Q: Which surface of the target, an ASCH domain-containing protein, does this minibinder cover?

Target: MSIKPEWWEKILAGEKDLEIRKTVPRGGAGEPEPWPLLVLAYVSGTGAVLGQFLCMGWVKGNCWRYLSSRACVPEEDLKKYAGGKSLYGWIVGEAEAYDTPSPLAEFGLNRPPMSWQYVEVPDLEDE

Starting binder: NIIIVPLSEKVSRRQFERFARVFERYAERYEANPGEMSPNEARVYRRARRRYERWKRRFEAEQ

A model of the two together, with the target as the first chain:
């Protein structure tokens, strides 16, 4: 599932507080959980990262009505996406839109990820 | 599509500034309504707050 422009608008308005994916990041061996995460939103059709949100955790389940209401995604779409398994809802905390969309190149990427991806933050020359 | 920026102890000033803008608003809401978080969210919040304050002191001291 990609972030559609209308879903991004609902995130910014506080109406959509779950972002649905099949997986979540995991901590490495001996590491605490990776939370909180700063999540950058690449909005489909725009070609850019339009903003960010803070993610403090996730919910996992297959209660489609519950997930649908928080994610603002129809139940049938969630059921099809899940393929008979549970889904993860990444909890959207505070979100903000950037004044100027950021290109993927700022994060070392040529193409958007298929679902989600860590970026290794390059050493920015402003250090 | 979602891109995730790691928040290690070695964040750059730009990464800190991106994080701080949203974390500060989150912290204001949490402190106004502390009972709204699950125990797990509260634990994550407290860890994040300690990191945030260390980073803030570091970058203010670099002036």
């Amino acid at each position: 599932m990609s972030i559609k422009p209308e879903w991004w608008e609902k995130i910014l308005a506080g109406e959509k507080d779950l972002e649905i994916r099949k997986t979540v990041p995991r901590g490495g061996a001996g590491e605490p959980e990776p939370w909180p995460l700063l999540v950058l939103a690449y909005v489909s059709g725009t070609g850019a990262v339009l903003g960010q949100f803070l993610c403090m955790g996730w919910v996992k389940g297959n209660c489609w009505r519950y997930l649908s209401s928080r994610a603002c995604v129809p139940e049938e779409d969630l059921k099809k996406y899940a393929g008979g398994k549970s889904l993860y809802g990444w909890i959207v905390g505070e979100a903000e839109a950037y004044d100027t969309p950021s290109p993927l190149a700022e994060f070392g990427l040529n193409r958007p990820p298929m679902s989600w991806q860590y970026v290794e933050v390059p050493d920015l020359e402003d250090e | 599509n979602i891109i995730i920026v790691p928040l290690s102890e070695k964040v750059s000033r730009r990464q800190f500034e991106r994080f701080a803008r949203v974390f500060e608003r989150y912290a204001e809401r949490y402190e106004a309504n502390p009972g709204e978080m699950s125990p797990n969210e509260a634990r994550v919040y407290r860890r994040a707050r300690r990191r945030y304050e260390r980073w803030k002191r570091r970058f203010e001291a670099e002036q």

A: The binder's opening strand pairs with target strands at Leu38 to Leu40 and Gln117 to Val119. Its first helix crosses a hydrophobic patch around the target's Leu54, bordered by Glu94, Glu96 and Glu106, and its second helix rests near Trp35 and Pro36. The structures are modeled, so every effect on binding is a prediction too.

Q: What does V22R do in the binder's first helix?

A: It brings a large predicted loss. Val22 sits against the target's Leu54, Glu94 and Glu96, while the arginine variant has no reliable pose. Despite the nearby acids, a long, charged side chain probably fits this spot poorly.

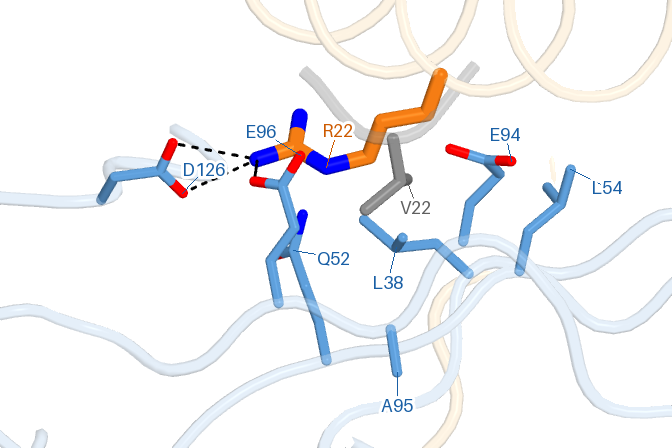
V22R near the target's Leu54, Glu94 and Glu96, with the old side chain gray, the new one orange and target residues blue. Here and below, any dashes link polar atoms that lie close in one sampled model; a bond that most other predictions lack is treated as absent in the text.

Q: And F19L, a turn earlier?

A: It ranks lower than the incumbent, the best design so far, which is still the starting one. Phe19 covers the target's Pro36 and Leu54. Leucine may be too small to span them, though this variant's placement is uncertain.

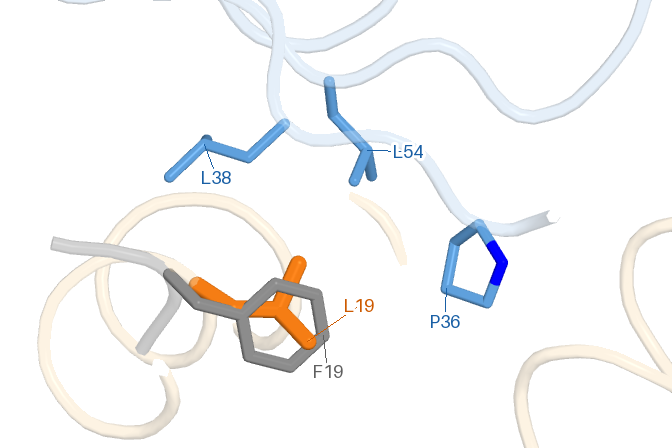
F19L with the target's Pro36, Leu38 and Leu54.

Q: How does Y26I fare, farther along that helix?

A: It is expected to reduce affinity. Isoleucine keeps tyrosine's contacts with the target's Leu54, Met56, Gly93 and Glu94, but the binder's Val22 loses touch with Glu94 and Glu96, and its Arg25 loses a salt bridge to Glu96. The ring may help seat the whole helix.

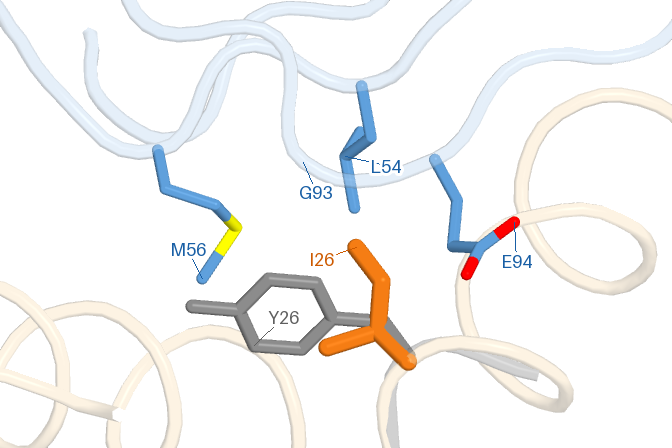
Y26I with the target's Leu54, Met56, Gly93 and Glu94.

Q: What about N1V, at the binder's tip?

A: It ranks level, so Asn1 stays. Valine retains the backbone hydrogen bond to the target's Tyr42 and the packing on Tyr42, Pro112 and Pro113. Asparagine's hydrogen bond to the Pro113 backbone disappears and seems dispensable.

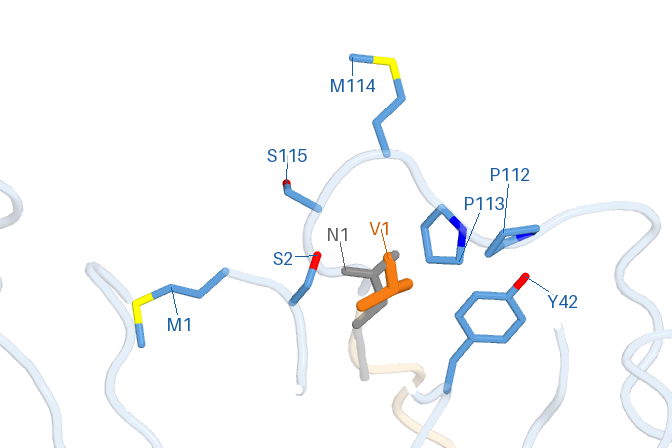
N1V with the target's Tyr42, Pro112 and Pro113.

Q: And V5T, in the strand?

A: Predicted affinity is essentially unchanged, and Val5 stays. Valine hydrogen-bonds to the backbone of the target's Leu38 and packs against Leu40 and Val121. The similarly shaped but more polar threonine only grazes Leu37 and Leu38. The contacts do not explain why this costs so little.

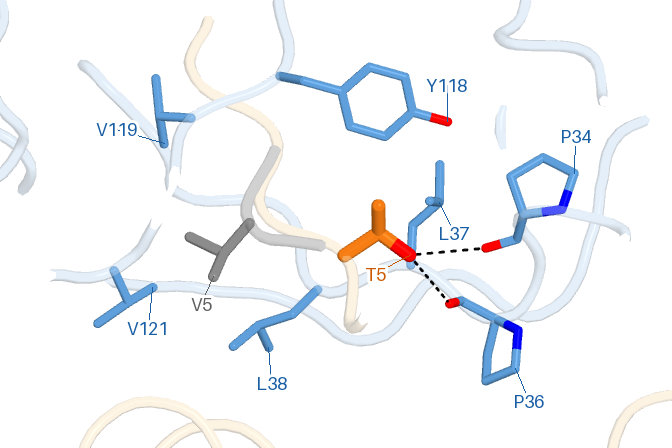
V5T with the target's Leu37, Leu38 and Val121.

Q: What happens with F23N, in the first helix?

A: It is predicted to destabilize the complex greatly. Phe23 only brushes the target's Leu54, and the variant cannot be placed with confidence, so target contacts say little. The ring may support the binder's own fold, which a small, polar asparagine would do poorly.

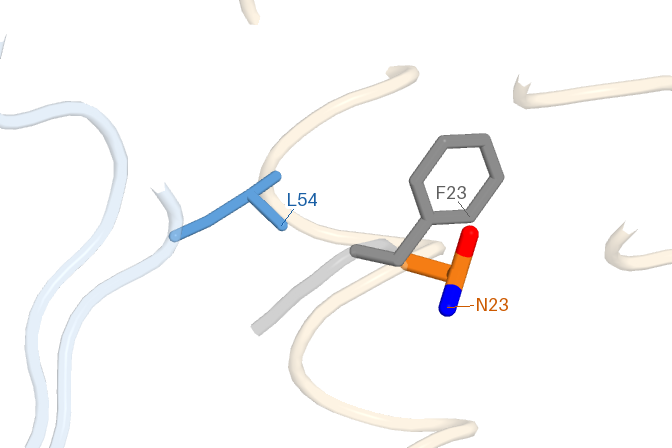
F23N beside the target's Leu54, with the variant overlaid on the earlier design's pose.

Q: How about V22Y?

A: It ranks lower, with an uncertain pose. Like arginine, tyrosine is much larger than valine, which suggests limited room against the target's Leu54 and Glu94.

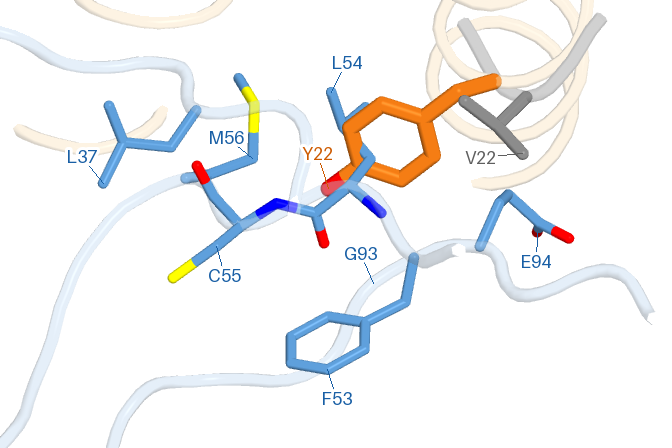
V22Y near the target's Leu54 and Glu94, with the variant overlaid on the earlier design's pose.

Q: What does Q15R do, early in the first helix?

A: It is expected to enhance affinity and becomes the incumbent. Gln15 hardly reaches the target's Val121. Arginine hydrogen-bonds to that residue's backbone and forms a salt bridge with Asp123, which also gains a backbone hydrogen bond from the binder's Ser12. Length and positive charge appear to suit this acidic loop.

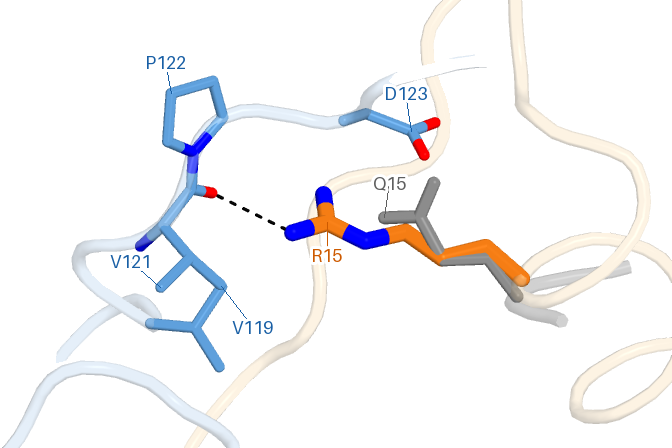
Q15R with the target's Val121, Pro122 and Asp123.

Q: And I2L, in the strand?

A: This is a predicted gain, carried forward with Arg15. Leucine keeps isoleucine's backbone pairing and its packing on the target's Ile3, Val39, Trp90 and Trp116. It also reaches the target's Phe53, Glu19 and Arg21, restoring contact with the latter pair that lapsed with Q15R. Branching farther from the backbone probably fills this pocket better.

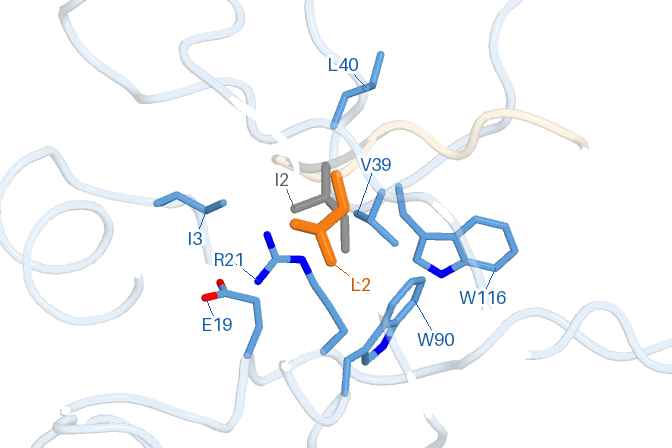
I2L with the target's Glu19, Arg21, Val39, Trp90 and Trp116.

Q: What comes of R15Y with Y26E, both in the first helix?

A: The variant ranks far lower, and the binder shifts. Tyr15 abandons the target's Val121 and Asp123 for Leu38, Gln52, Leu54 and Leu124. Glu26 leaves the target's Leu54 and pairs with Arg70, but lies near the like-charged Asp17. Either the lost Asp123 salt bridge or the charge replacing a ring could be responsible.

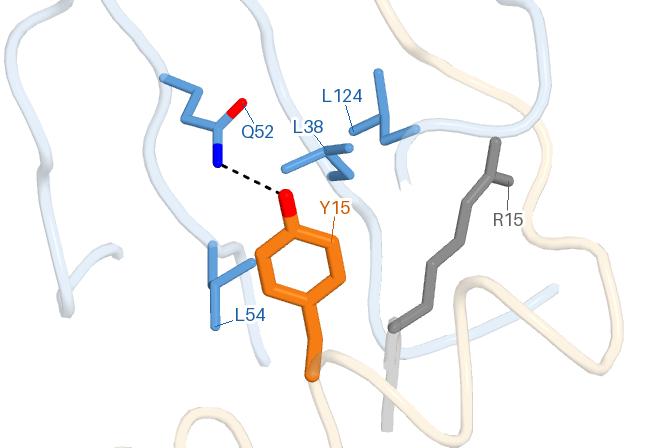
R15Y with the target's Leu38, Gln52, Leu54 and Leu124, with the old binder overlaid on the new pose.

Q: And V5F with R15Y?

A: A large loss is predicted. Phe5 adds the target's Phe107 and Val119 to valine's packing on Leu38 and Leu40. Tyr15 makes little contact, and the binder's Ser12 also lets go of the target's Asp123. Both Tyr15 variants give up that salt bridge, a plausible cause, but neither isolates the edit.

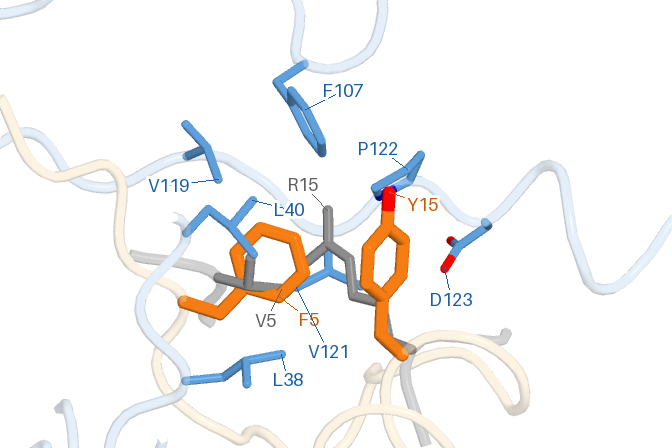
V5F and R15Y with the target's Leu38, Leu40, Phe107 and Asp123.

Q: How does V5I fare with A48G, which is in the second helix?

A: The pair is predicted to stabilize the complex, and both edits join the incumbent. Ile5 keeps the target's Leu38 and Leu40 and extends to Phe107 and Val119, while Gly48 loses most of alanine's contact with Pro36. Isoleucine suits a strand and a hydrophobic pocket, but the credit cannot be divided, and Phe5 reaches the same residues in a losing variant.

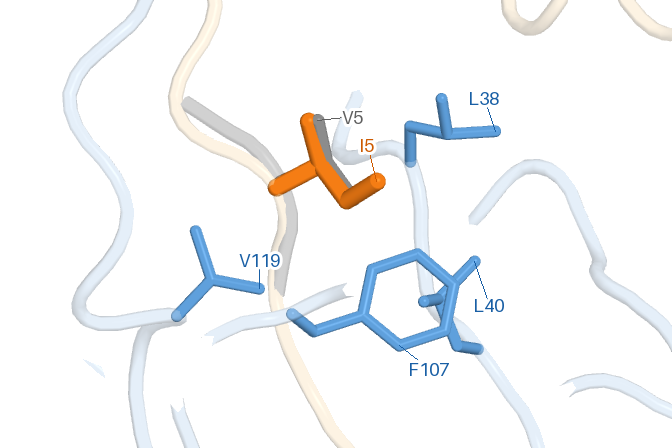
V5I with the target's Leu38, Leu40, Phe107 and Val119.

Q: What about V22M?

A: It is expected to reduce affinity sharply. Methionine trades valine's contacts with the target's Leu54 and Ala95 for Gln52, Phe53 and Glu96, and the binder's Ile5 loses its packing on Leu38 and Phe107. Charged, aromatic and flexible nonpolar replacements all rank lower here, so size is the likely problem.

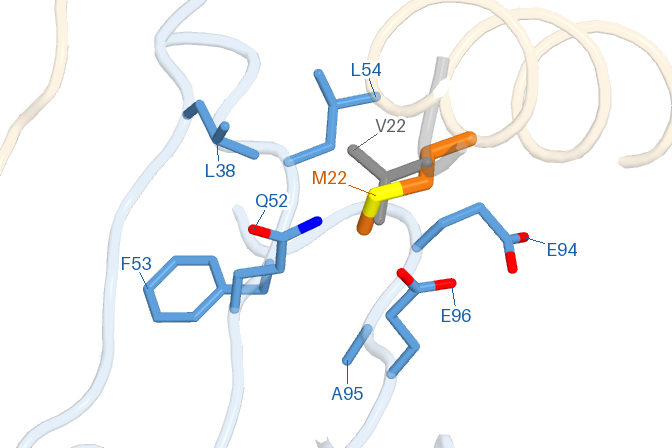
V22M with the target's Gln52, Phe53, Leu54 and Glu94.

Q: And I3L, in the strand?

A: The ranking barely moves, so the binder keeps Ile3. Leucine preserves the backbone bond to the target's Leu40 and the packing on Leu40, Leu109 and Pro113, exchanging Val119 for Phe107. This hydrophobic site seems to accept either shape.

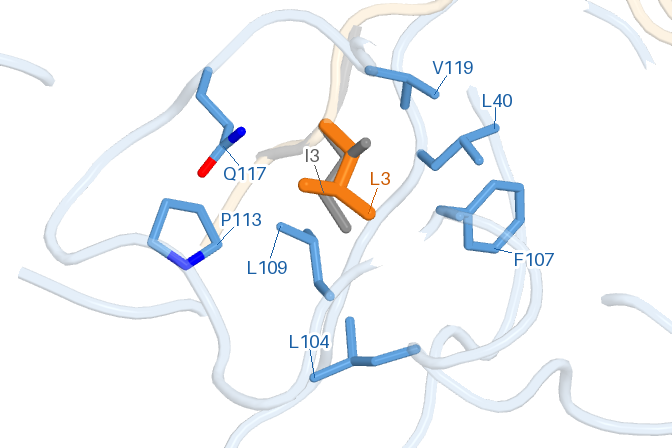
I3L with the target's Leu40, Phe107, Leu109, Pro113 and Val119.

Q: What does I4V in the strand do alongside N40D in the second helix?

A: Together they give a large predicted loss and a shifted pose. The shorter Val4 keeps its backbone pairing but no longer reaches the target's Pro25. Asn40 has no consistent target contact, whereas Asp40 meets the target's Trp58, Val59 and the Lys60 backbone. A less filled pocket or the added charge might explain the result.

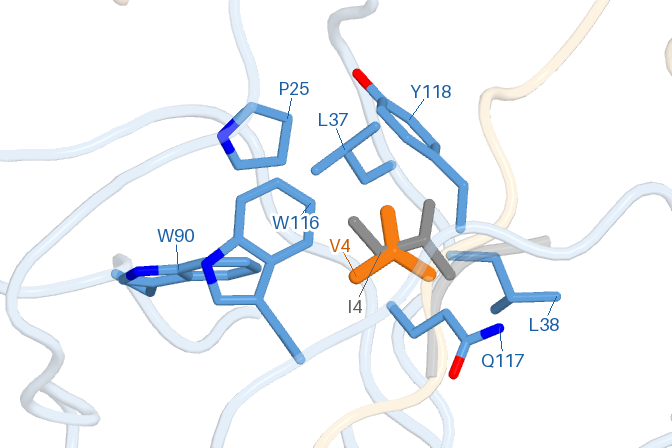
I4V with the target's Pro25, Leu37, Trp90, Trp116 and Tyr118.

Q: And K10R, in the loop after the strand?

A: No real change is predicted, and Lys10 stays. Both side chains are positive and only skim the target's Asp123, so the swap alters little.

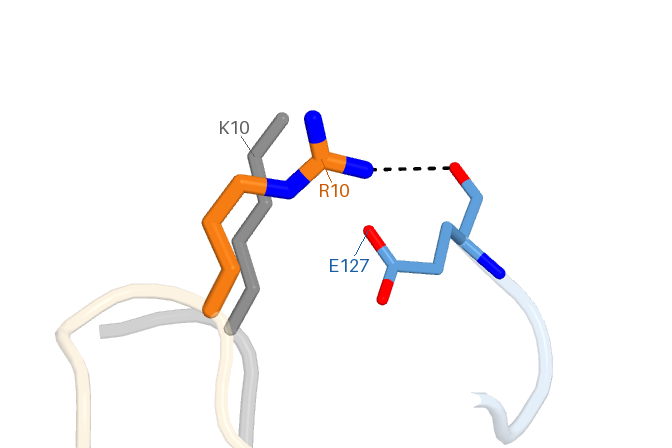
K10R with the target's Glu127.

Q: How does I3L fare with S12T, in that same loop?

A: This variant ranks far lower. Leu3 keeps isoleucine's contacts and adds the target's Phe107. Thr12 loses serine's hydrogen bonds to the target's Asp123 and its contact with Glu125, and the binder's Arg15 releases the Val121 backbone. Because I3L alone is neutral, S12T is the likely cause, its extra methyl perhaps upsetting the loop's geometry.

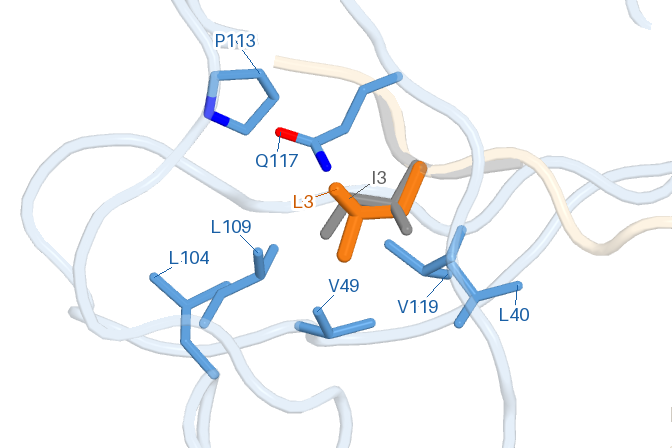
I3L with the target's Leu40, Leu109, Pro113 and Val119.

Q: Which design comes out best overall?

A: The one carrying I2L, V5I, Q15R and A48G. It ranks far above the start, and its interface is predicted with confidence.

Final binder: NLIIIPLSEKVSRRRFERFARVFERYAERYEANPGEMSPNEARVYRRGRRRYERWKRRFEAEQ

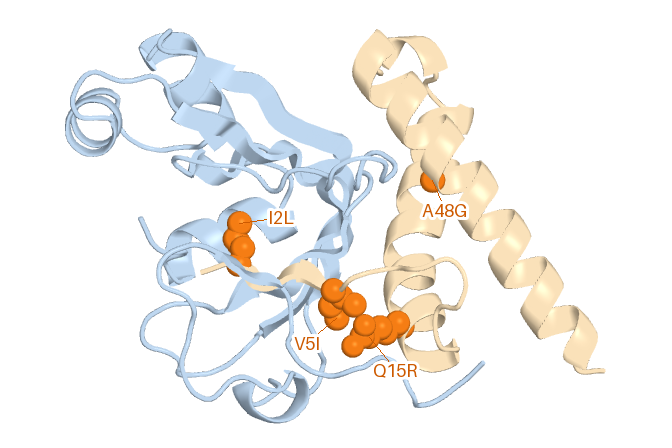
The final complex, with the target pale blue, the binder pale orange and side chains that differ from the start as orange spheres.

Q: What does this target want from a binder?

A: The predictions favor a paired strand with aliphatic side chains: Leu2 in the pocket by the target's Trp90 and Trp116, isoleucine or leucine at binder position 3, and Ile4 and Ile5, though the evidence for those two comes from paired edits.

In the binder's first helix, they favor a compact Val22 among the aromatic Phe19, Phe23 and Tyr26, over the target's Leu54. The binder's Ser12 and Arg15 hold the acidic loop at the target's Asp123. Its other arginines, at 14, 18, 21, 25 and 29, pair with target glutamates in the model but are untested. Binder positions 1 and 10 tolerate the edits tried.

The predictions argue against enlarging position 22, replacing those aromatic rings with smaller side chains, or disturbing the Ser12 and Arg15 contacts with the target's acidic loop.